# Swapping side chains on a nanobody against a DeoR/GlpR regulator

Our target is a DeoR/GlpR family DNA-binding transcription regulator from Actinomycetes: MGTTPLAIAHALVARDDLRDVTVITNGLSTALALEPAIPRFTVVVTGGTLRPLQHSLVEPLASEVLERLRADVVFIGCTGVDPEAGVTNVNLPEATLKRRMLHAAARRVVVADSRKLGVVDLGRVAATAEFDRLLTGEAAPDDVVARLEEAGLAVTRCGGSGAAVRHGVSP

Our starting nanobody is: EVQLVESGGGLVQPGGSLRLSCAASGGSISDYTMGWFRQAPGKEREFVAAIDLSDGWIAYADSVKGRFTISADNSKNTAYLQMNSLKPEDTAVYYCAKQGDYSDPDWGQGTLVTVSS

A model of the two together, with the target as the first chain:
């Protein structure tokens, strides 16, 4: 169930009050979902090598465009969020790209459904302290949420429909 | 193709120690993240420990912190898990994993650890 970044894209498109938003993504499906909001949004797709089943662009050659970009907010999907091990991804080239995307943004949001809490995979993205907020599902276990908050990560439980989006772009 | 072979599992009494080894062949472990995971009967596989050989980052699951130590020897192309103060709850098949460059992780076949009085 890796649909959370796509769900966020759909929610962003539906927000008519958002304008002049720059979205940077390594996901082809995410980019296509954002197309109806162009030119209200500026959509930047990273370069890189395509992973077929994930429809995502990964290293090598993905991160060069990010060296020249700054975003107000980034939403990072992952395969695991753990208080100690941080935010991780199964695929290393994707984890490496996500780390670069994270560093290109002022506000840093990780998005993971509740089943990914307490999970650790080998592709390091970043420590929990490098993110401002986690968006997760209603079923997130209270004990894991408490430990994540103790590590400095604010947690928002979403009702299972598109994620809530904070206004993050300043014209 | 990297092949990972775990060894060192066995039967041990509570409070005892074991050292697991994960020998890699067909590719180097240098500059990659190596990890140990375990799966107890009737449970899902869970994370135990990881070491990123590129910068020395190490992480442990809460349940093993302070009792287990992950390490690696690049010259032997081998990762290790030193397991001390073992508890019955540590009984599981332990799997080694190596991060791939442009692929999913490589996994070993597993080695059984049984902690029983």
């Amino acid at each position: 169930m890796g649909t959370t970044p796509l769900a966020i894209a759909h929610a962003l498109v539906a927000r008519d009050d958002l304008r002049d938003v720059t979205v940077i993504t390594n996901g082809l499906s995410t980019a296509l979902a954002l197309e109806p909001a162009i030119p209200r949004f500026t959509v930047v797709v990273t370069g890189g090598t395509l992973r077929p089943l994930q429809h995502s662009l990964v290293e090598p050659l993905a991160s060069e465009v990010l060296e020249r970009l700054r975003a107000d907010v980034v939403f990072i999907g992952c395969t695991g969020v753990d208080p100690e091990a941080g935010v991780t991804n199964v695929n290393l080239p994707e984890a490496t790209l996500k780390r670069r995307m994270l560093h290109a943004a002022a506000r840093r949001v990780v998005v993971a459904d509740s089943r990914k809490l307490g999970v650790v995979d080998l592709g390091r993205v970043a420590a929990t302290a490098e993110f401002d907020r986690l968006l997760t599902g209603e079923a997130a276990p209270d004990d894991v949420v408490a430990r994540l908050e103790e590590a400095g990560l604010a947690v928002t439980r979403c009702g299972g429909s598109g994620a809530a989006v904070r206004h993050g772009v300043s014209p | 193709e990297v092949q990972l072979v775990e060894s060192g599992g066995g039967l041990v009494q509570p409070g005892g120690s074991l050292r697991l080894s994960c020998a890699a062949s067909g590719g180097s472990i240098s500059d990659y993240t190596m990890g140990w995971f375990r799966q107890a009967p009737g449970k899902e596989r869970e994370f135990v420990a990881a070491i990123d050989l590129s910068d020395g980052w190490i992480a442990y699951a809460d349940s093993v912190k302070g009792r287990f130590t992950i390490s690696a020897d690049n010259s032997k192309n081998t990762a290790y898990l030193q397991m001390n103060s073992l508890k019955p709850e540590d009984t599981a098949v332990y799997y080694c994993a190596k991060q791939g460059d442009y692929s999913d992780p490589d996994w070993g076949q597993g080695t059984l650890v049984t902690v029983s009085s």

Let's look at the site, numbering each chain sequentially, with no antibody scheme. The target offers nonpolar side chains at Ala85, Val90, Leu92, Val120 and Leu122, with charges at Arg51, Glu84 and Arg124. The binder meets them with its three CDR loops and part of its framework.

All structures and outcomes here are computed, and no experiment supports them. Each mutant carries binder swaps made in the best design so far, the parent sequence, and is judged against it.

## p.Thr33Asn + p.Asp55Asn

In CDR1, Thr33 rests against target Leu122, while CDR2's Asp55 forms a salt bridge with target Arg124. With asparagine at both, predicted binding is weaker. No reliable pose emerges, though losing a methyl group and a charge could plausibly undermine both contacts.

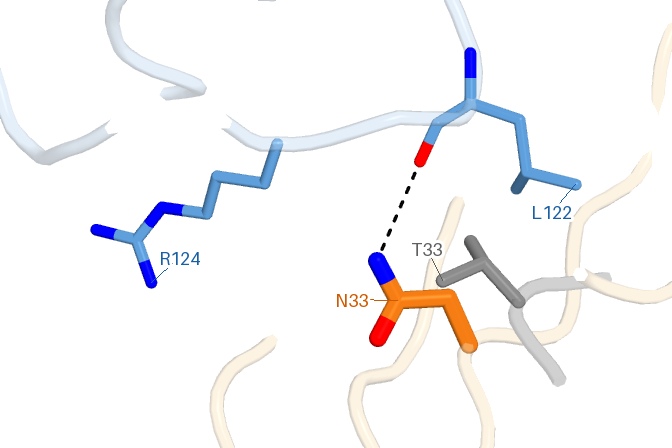
Here is p.Thr33Asn by target Leu122 and Arg124, with the old side chain gray, the new orange and the target blue. Dashes in these pictures mark polar contacts in a single prediction; the text goes by what most predictions agree on, which may be fewer bonds.

## p.Ser103Gly + p.Asp104Glu

In CDR3, Ser103 grazes target Asn91 and Asp104 pairs with target Arg51. These swaps are predicted to be neutral, so the parent sequence stays. Glu104 preserves the salt bridge and Gly103 makes only glancing contacts, which may explain the tie.

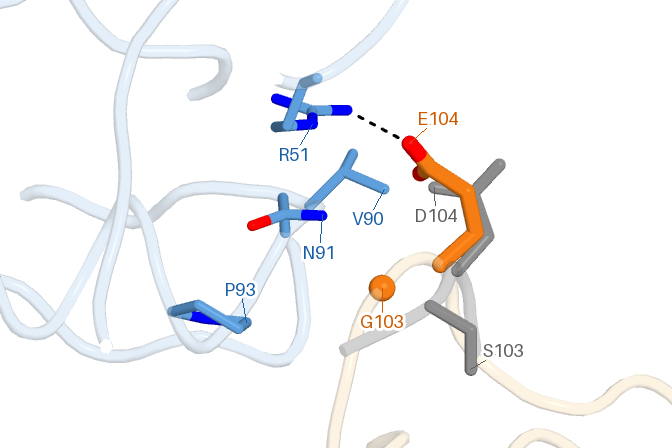
We see p.Ser103Gly + p.Asp104Glu with target Arg51, Val90, Asn91 and Pro93.

## p.Trp57Glu + p.Asp101Phe

CDR2's Trp57 lies against target Ala85 and Arg124; CDR3's Asp101 skims target Leu92 and Pro93. This mutant is expected to be a weaker binder. Its placement is uncertain, but glutamate probably cannot replace the broad packing face of an indole.

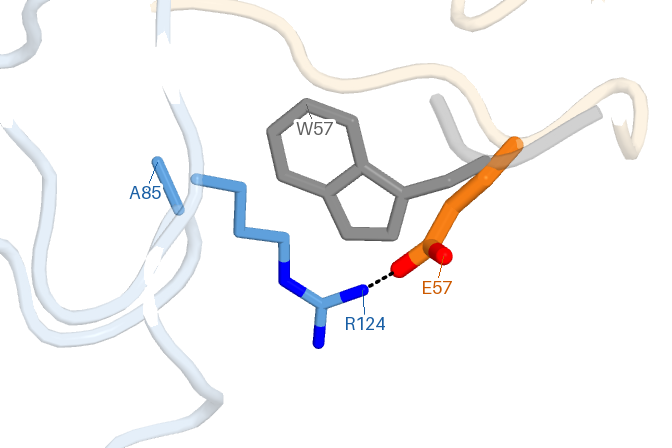
This is p.Trp57Glu beside target Ala85 and Arg124.

## p.Asp52Phe + p.Tyr102Arg + p.Asp104Val

The binder's Asp52, in CDR2, and Asp104 pair with target Arg124 and Arg51 respectively, and its Tyr102 touches target Pro93. Together, the swaps are predicted to be deleterious. There is no trustworthy pose; removing two acids and adding a base may suit those arginines poorly.

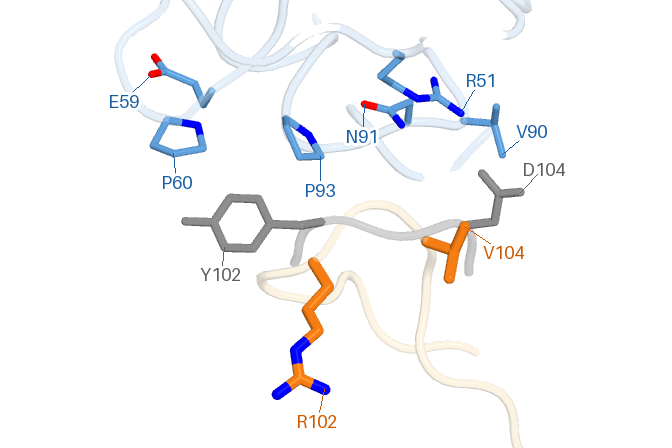
Target Arg51, Pro60 and Pro93 appear with p.Tyr102Arg + p.Asp104Val.

## p.Lys98Arg + p.Ser103Asp

Both CDR3 residues are peripheral: Lys98 just reaches target Leu122, and Ser103 target Asn91. Predicted binding is stronger, and this becomes the parent sequence. The contacts don't explain why: both new residues remain peripheral, and binder Gln99 loses its hydrogen bond to the backbone of target Leu122.

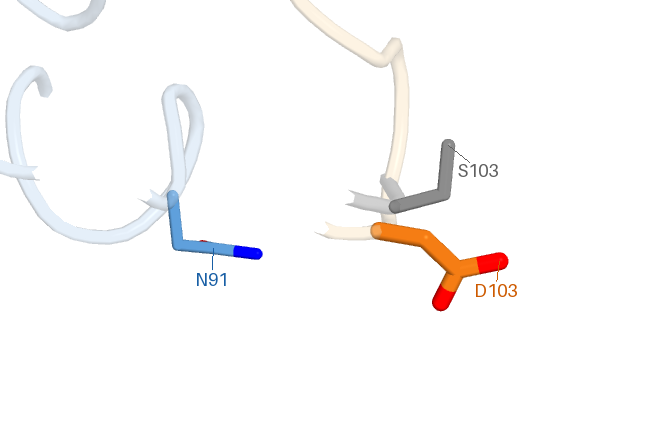
Here p.Ser103Asp sits near target Asn91.

## p.Arg98Leu + p.Tyr102Pro + p.Asp104Tyr

In this parent sequence, Arg98 grazes target Leu122, Tyr102 meets target Pro60, and Asp104 engages target Arg51 and Val90. The mutant is expected to be a much weaker binder. It cannot be placed reliably; proline may distort CDR3, or the lost acid may matter.

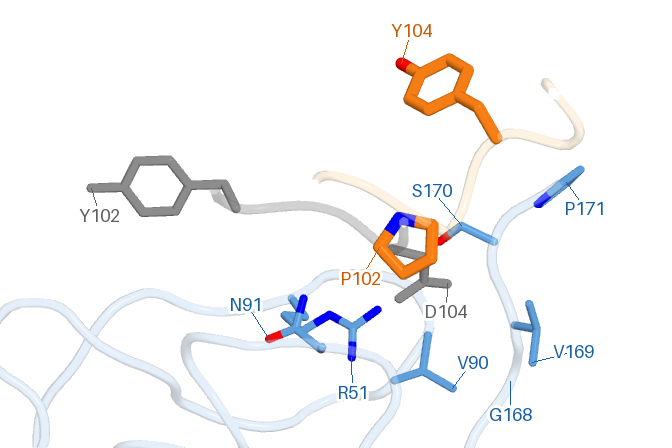
Overlaid on the parent's pose, p.Tyr102Pro + p.Asp104Tyr appears with target Arg51, Val90 and Asn91.

## p.Trp57Glu + p.Asp101Val + p.Pro105Tyr

On the binder, Trp57 covers target Ala85 and Arg124, Asp101 brushes target Pro93, and Pro105 contacts target Val90 and Leu122. Predicted binding is far weaker. With no dependable pose, we can only suspect the missing indole again.

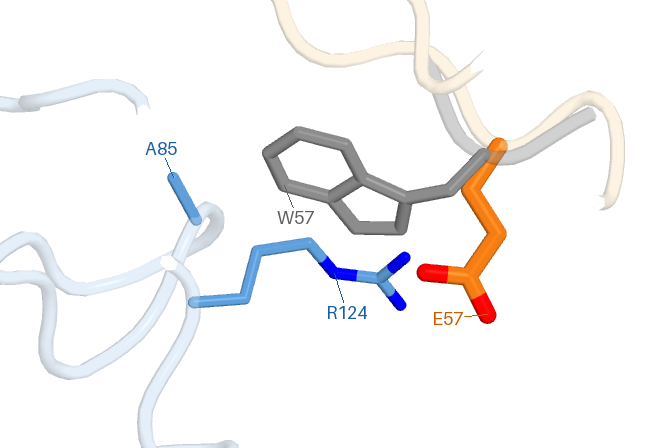
We see p.Trp57Glu superimposed on the parent's pose, by target Ala85 and Arg124.

## p.Gly35Asp + p.Ala97Val

Two tiny residues, Gly35 in CDR1 and Ala97 in CDR3, lie just within reach of target Leu122. Enlarging both is predicted to be strongly deleterious. The pose is unresolved, but added bulk and charge could crowd the space that receives this leucine.

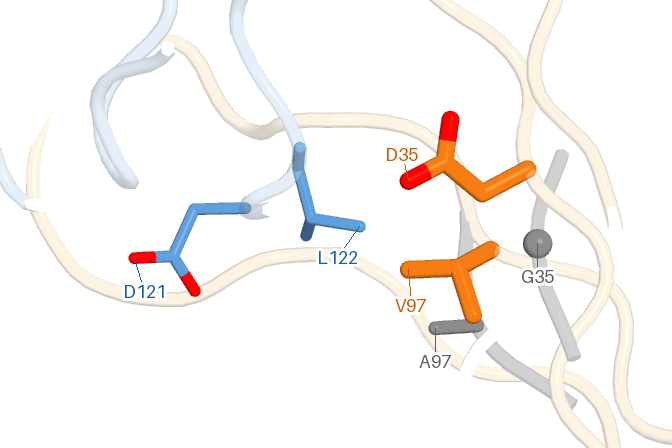
Target Asp121 and Leu122 accompany p.Gly35Asp + p.Ala97Val.

## p.Trp57Tyr + p.Tyr102Ile

Now two binder rings change: Trp57, on target Ala85 and Arg124, and Tyr102, on target Pro60. The prediction is for much weaker binding. No convincing complex results. Perhaps even tyrosine is too small to replace tryptophan, although the isoleucine could also be responsible.

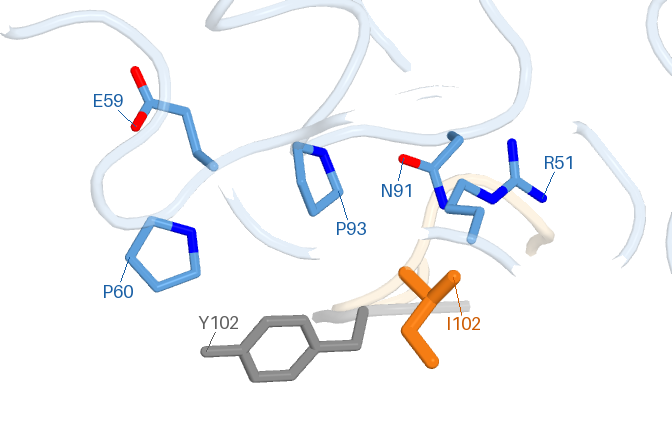
Laid onto the parent's pose, p.Tyr102Ile is shown with target Glu59, Pro60 and Pro93.

## p.Arg98Lys + p.Gln99Thr + p.Asp104Glu

In CDR3, Arg98 skims target Leu122, Gln99 leans on target Leu92, and Asp104 pairs with target Arg51. Predicted binding is about the same, and we keep the parent sequence. Thr99 reaches both target leucines while Glu104 loses the salt bridge, so gain and loss may cancel.

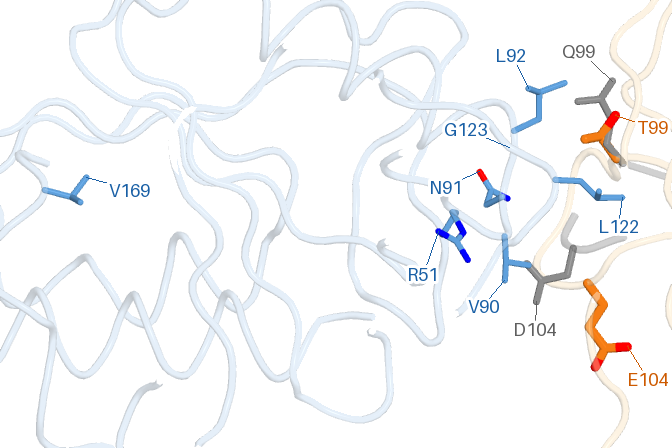
This view shows p.Gln99Thr + p.Asp104Glu with target Arg51, Leu92 and Leu122.

## p.Arg98Gln + p.Tyr102Arg

Binder Arg98 hardly contacts target Leu122, whereas binder Tyr102 rests on target Pro60. The combination is predicted to be neutral and isn't carried forward. Both replacements touch the target only lightly, suggesting that the tyrosine ring is dispensable.

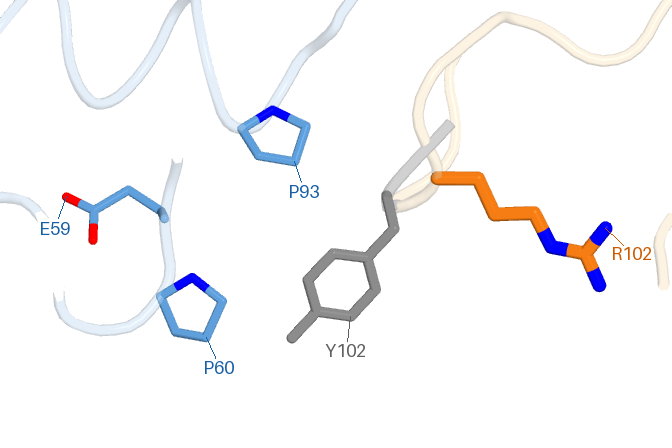
Here is p.Tyr102Arg with target Glu59, Pro60 and Pro93.

## p.Gln99Ser + p.Pro105Leu

CDR3's Gln99 sits against target Leu92, and its Pro105 against target Val90 and Leu122. This pair is predicted to be beneficial, giving us a new parent sequence.

Ser99 and Leu105 both pack against target Leu122, and Leu105 also meets target Asp121. In CDR1, Thr33 gains a hydrogen bond to target Leu122's backbone, and Tyr32 reaches target Leu92. A smaller residue at 99 and a longer nonpolar one at 105 may improve the fit enough to outweigh binder Asp104's lost salt bridge.

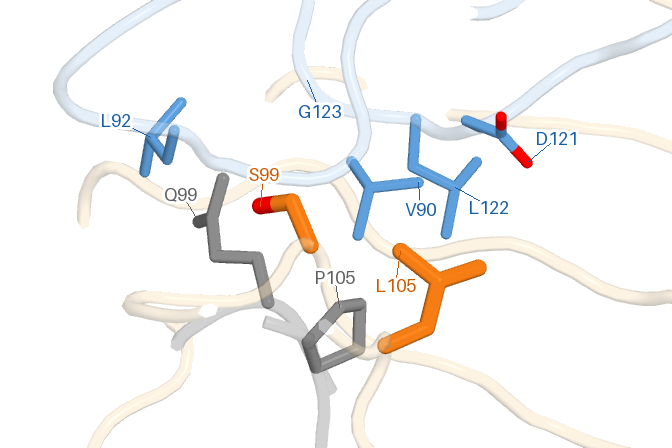
We see p.Gln99Ser + p.Pro105Leu among target Val90, Leu92, Asp121 and Leu122.

## p.Ser99Gln + p.Asp101Glu

Binder Ser99 touches target Leu122, and binder Asp101 now hydrogen-bonds through its backbone to target Asn91. Lengthen both, and predicted binding is far weaker. The pose is uncertain; glutamine may no longer fit with Leu105 in the loop.

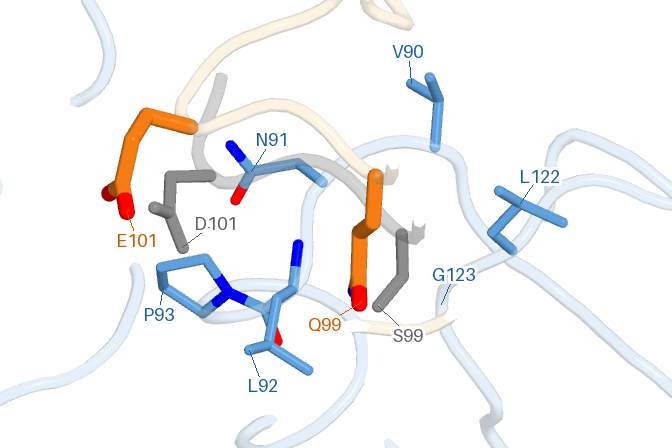
Target Asn91, Leu92 and Leu122 are drawn with p.Ser99Gln + p.Asp101Glu.

## p.Gly100Ser + p.Tyr102Gly + p.Asp104Glu

CDR3's backbone hydrogen-bonds at Gly100 to the backbone of target Leu92, and at Tyr102 to target Asn91; its Asp104 grazes target Val90. The mutant is expected to be a stronger binder and becomes the parent sequence. Those contacts all persist, so they don't explain the gain. Altered loop flexibility is one possibility.

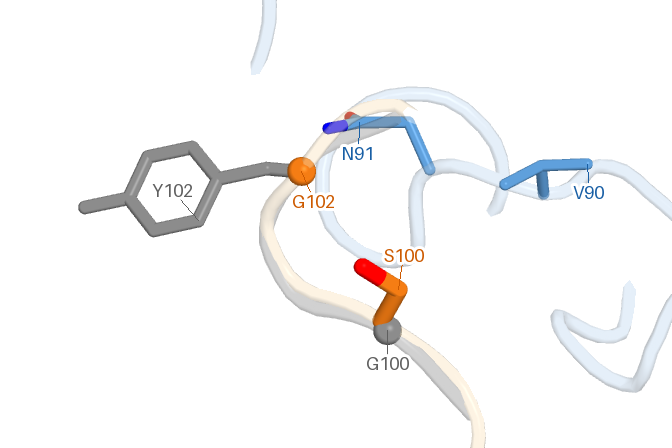
Here is p.Gly100Ser + p.Tyr102Gly beside target Val90 and Asn91.

## p.Tyr32His + p.Leu105Phe

The binder's Tyr32 lies on target Leu92, and its Leu105 on target Val90, Asp121 and Leu122. These swaps are predicted to be strongly deleterious. Both replacements keep those partners, but despite gains elsewhere, framework Phe37 loses target Val120. The rigid new phenyl ring might shift the fit, though histidine may contribute.

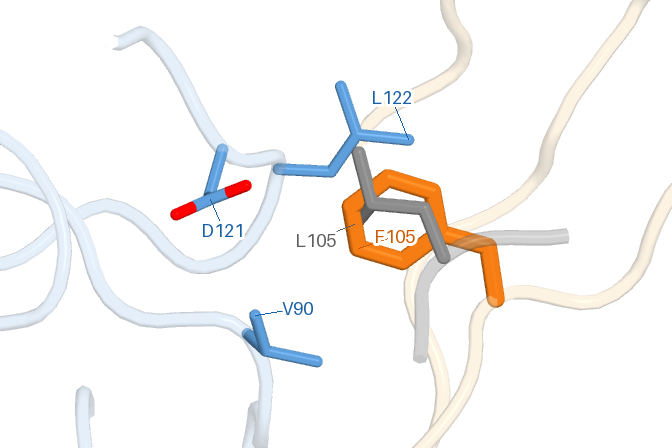
This is p.Leu105Phe with target Val90, Asp121 and Leu122.

## p.Ala59Val + p.Glu104Leu

CDR2's Ala59 meets target Ala85, while CDR3's Glu104 brushes target Val90. Predicted binding weakens sharply. No pose is credible, but valine may overfill a close alanine-to-alanine contact, and CDR3 also loses an acid.

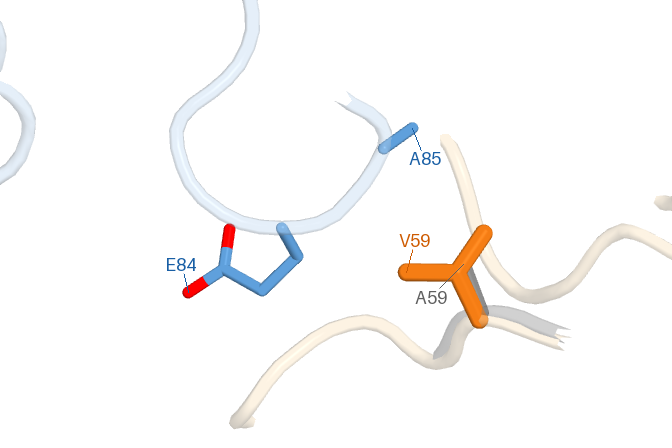
On the parent's pose, p.Ala59Val is overlaid near target Glu84 and Ala85.

## p.Ser99Gln + p.Ser100Gly

Binder Ser99 contacts target Leu122, and binder Ser100 shares a backbone hydrogen bond with target Leu92. Restoring the starting residues is expected to give a much weaker binder. Gln99 spreads over target Leu92, Leu122 and Gly123, but the hydrogen bond disappears, as does binder Phe37's contact with target Val120. Glutamine may prop the loop away.

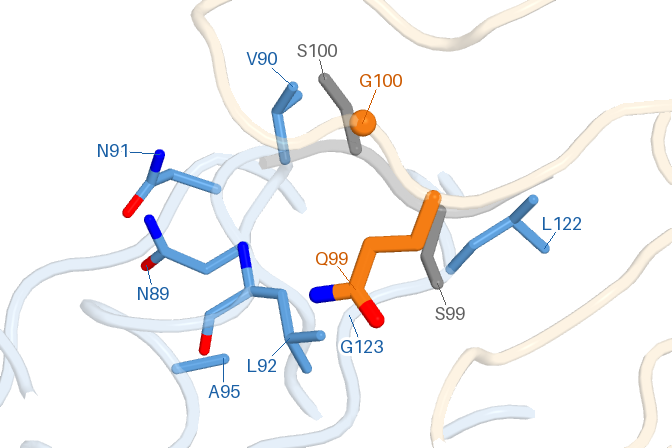
We see p.Ser99Gln + p.Ser100Gly with target Asn91, Leu92, Leu122 and Gly123.

## What this target wants

The best design carries p.Lys98Arg + p.Gln99Ser + p.Gly100Ser + p.Tyr102Gly + p.Ser103Asp + p.Asp104Glu + p.Pro105Leu. Its predicted binding is far stronger than the start's, with moderate confidence in the modelled interface.

Its sequence is: EVQLVESGGGLVQPGGSLRLSCAASGGSISDYTMGWFRQAPGKEREFVAAIDLSDGWIAYADSVKGRFTISADNSKNTAYLQMNSLKPEDTAVYYCARSSDGDELDWGQGTLVTVSS

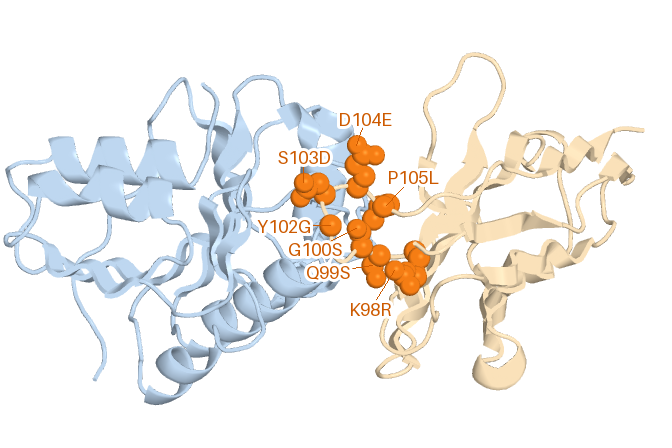
The whole complex shows the target pale blue, the binder pale orange and the changed side chains as orange spheres.

The predictions favor enclosing target Leu122 with binder Thr33, Phe37, a small residue at 99 and leucine at 105. Binder Tyr32 covers target Leu92, and framework Phe47 covers target Ala85 and Val120.

They also favor acids facing the arginines: binder Asp52 and Asp55 at target Arg124, supported by binder Trp57, and binder Asp103 at target Arg51. Binder positions 100 to 102 use their backbone to hold target Asn91 and Leu92, and need no large side chains.

Because swaps always come in groups, the cautions are inferences. The predictions lean against enlarging binder positions 35, 59 or 97, replacing Trp57, making 104 hydrophobic or 105 aromatic, and combining glutamine at 99 with leucine at 105.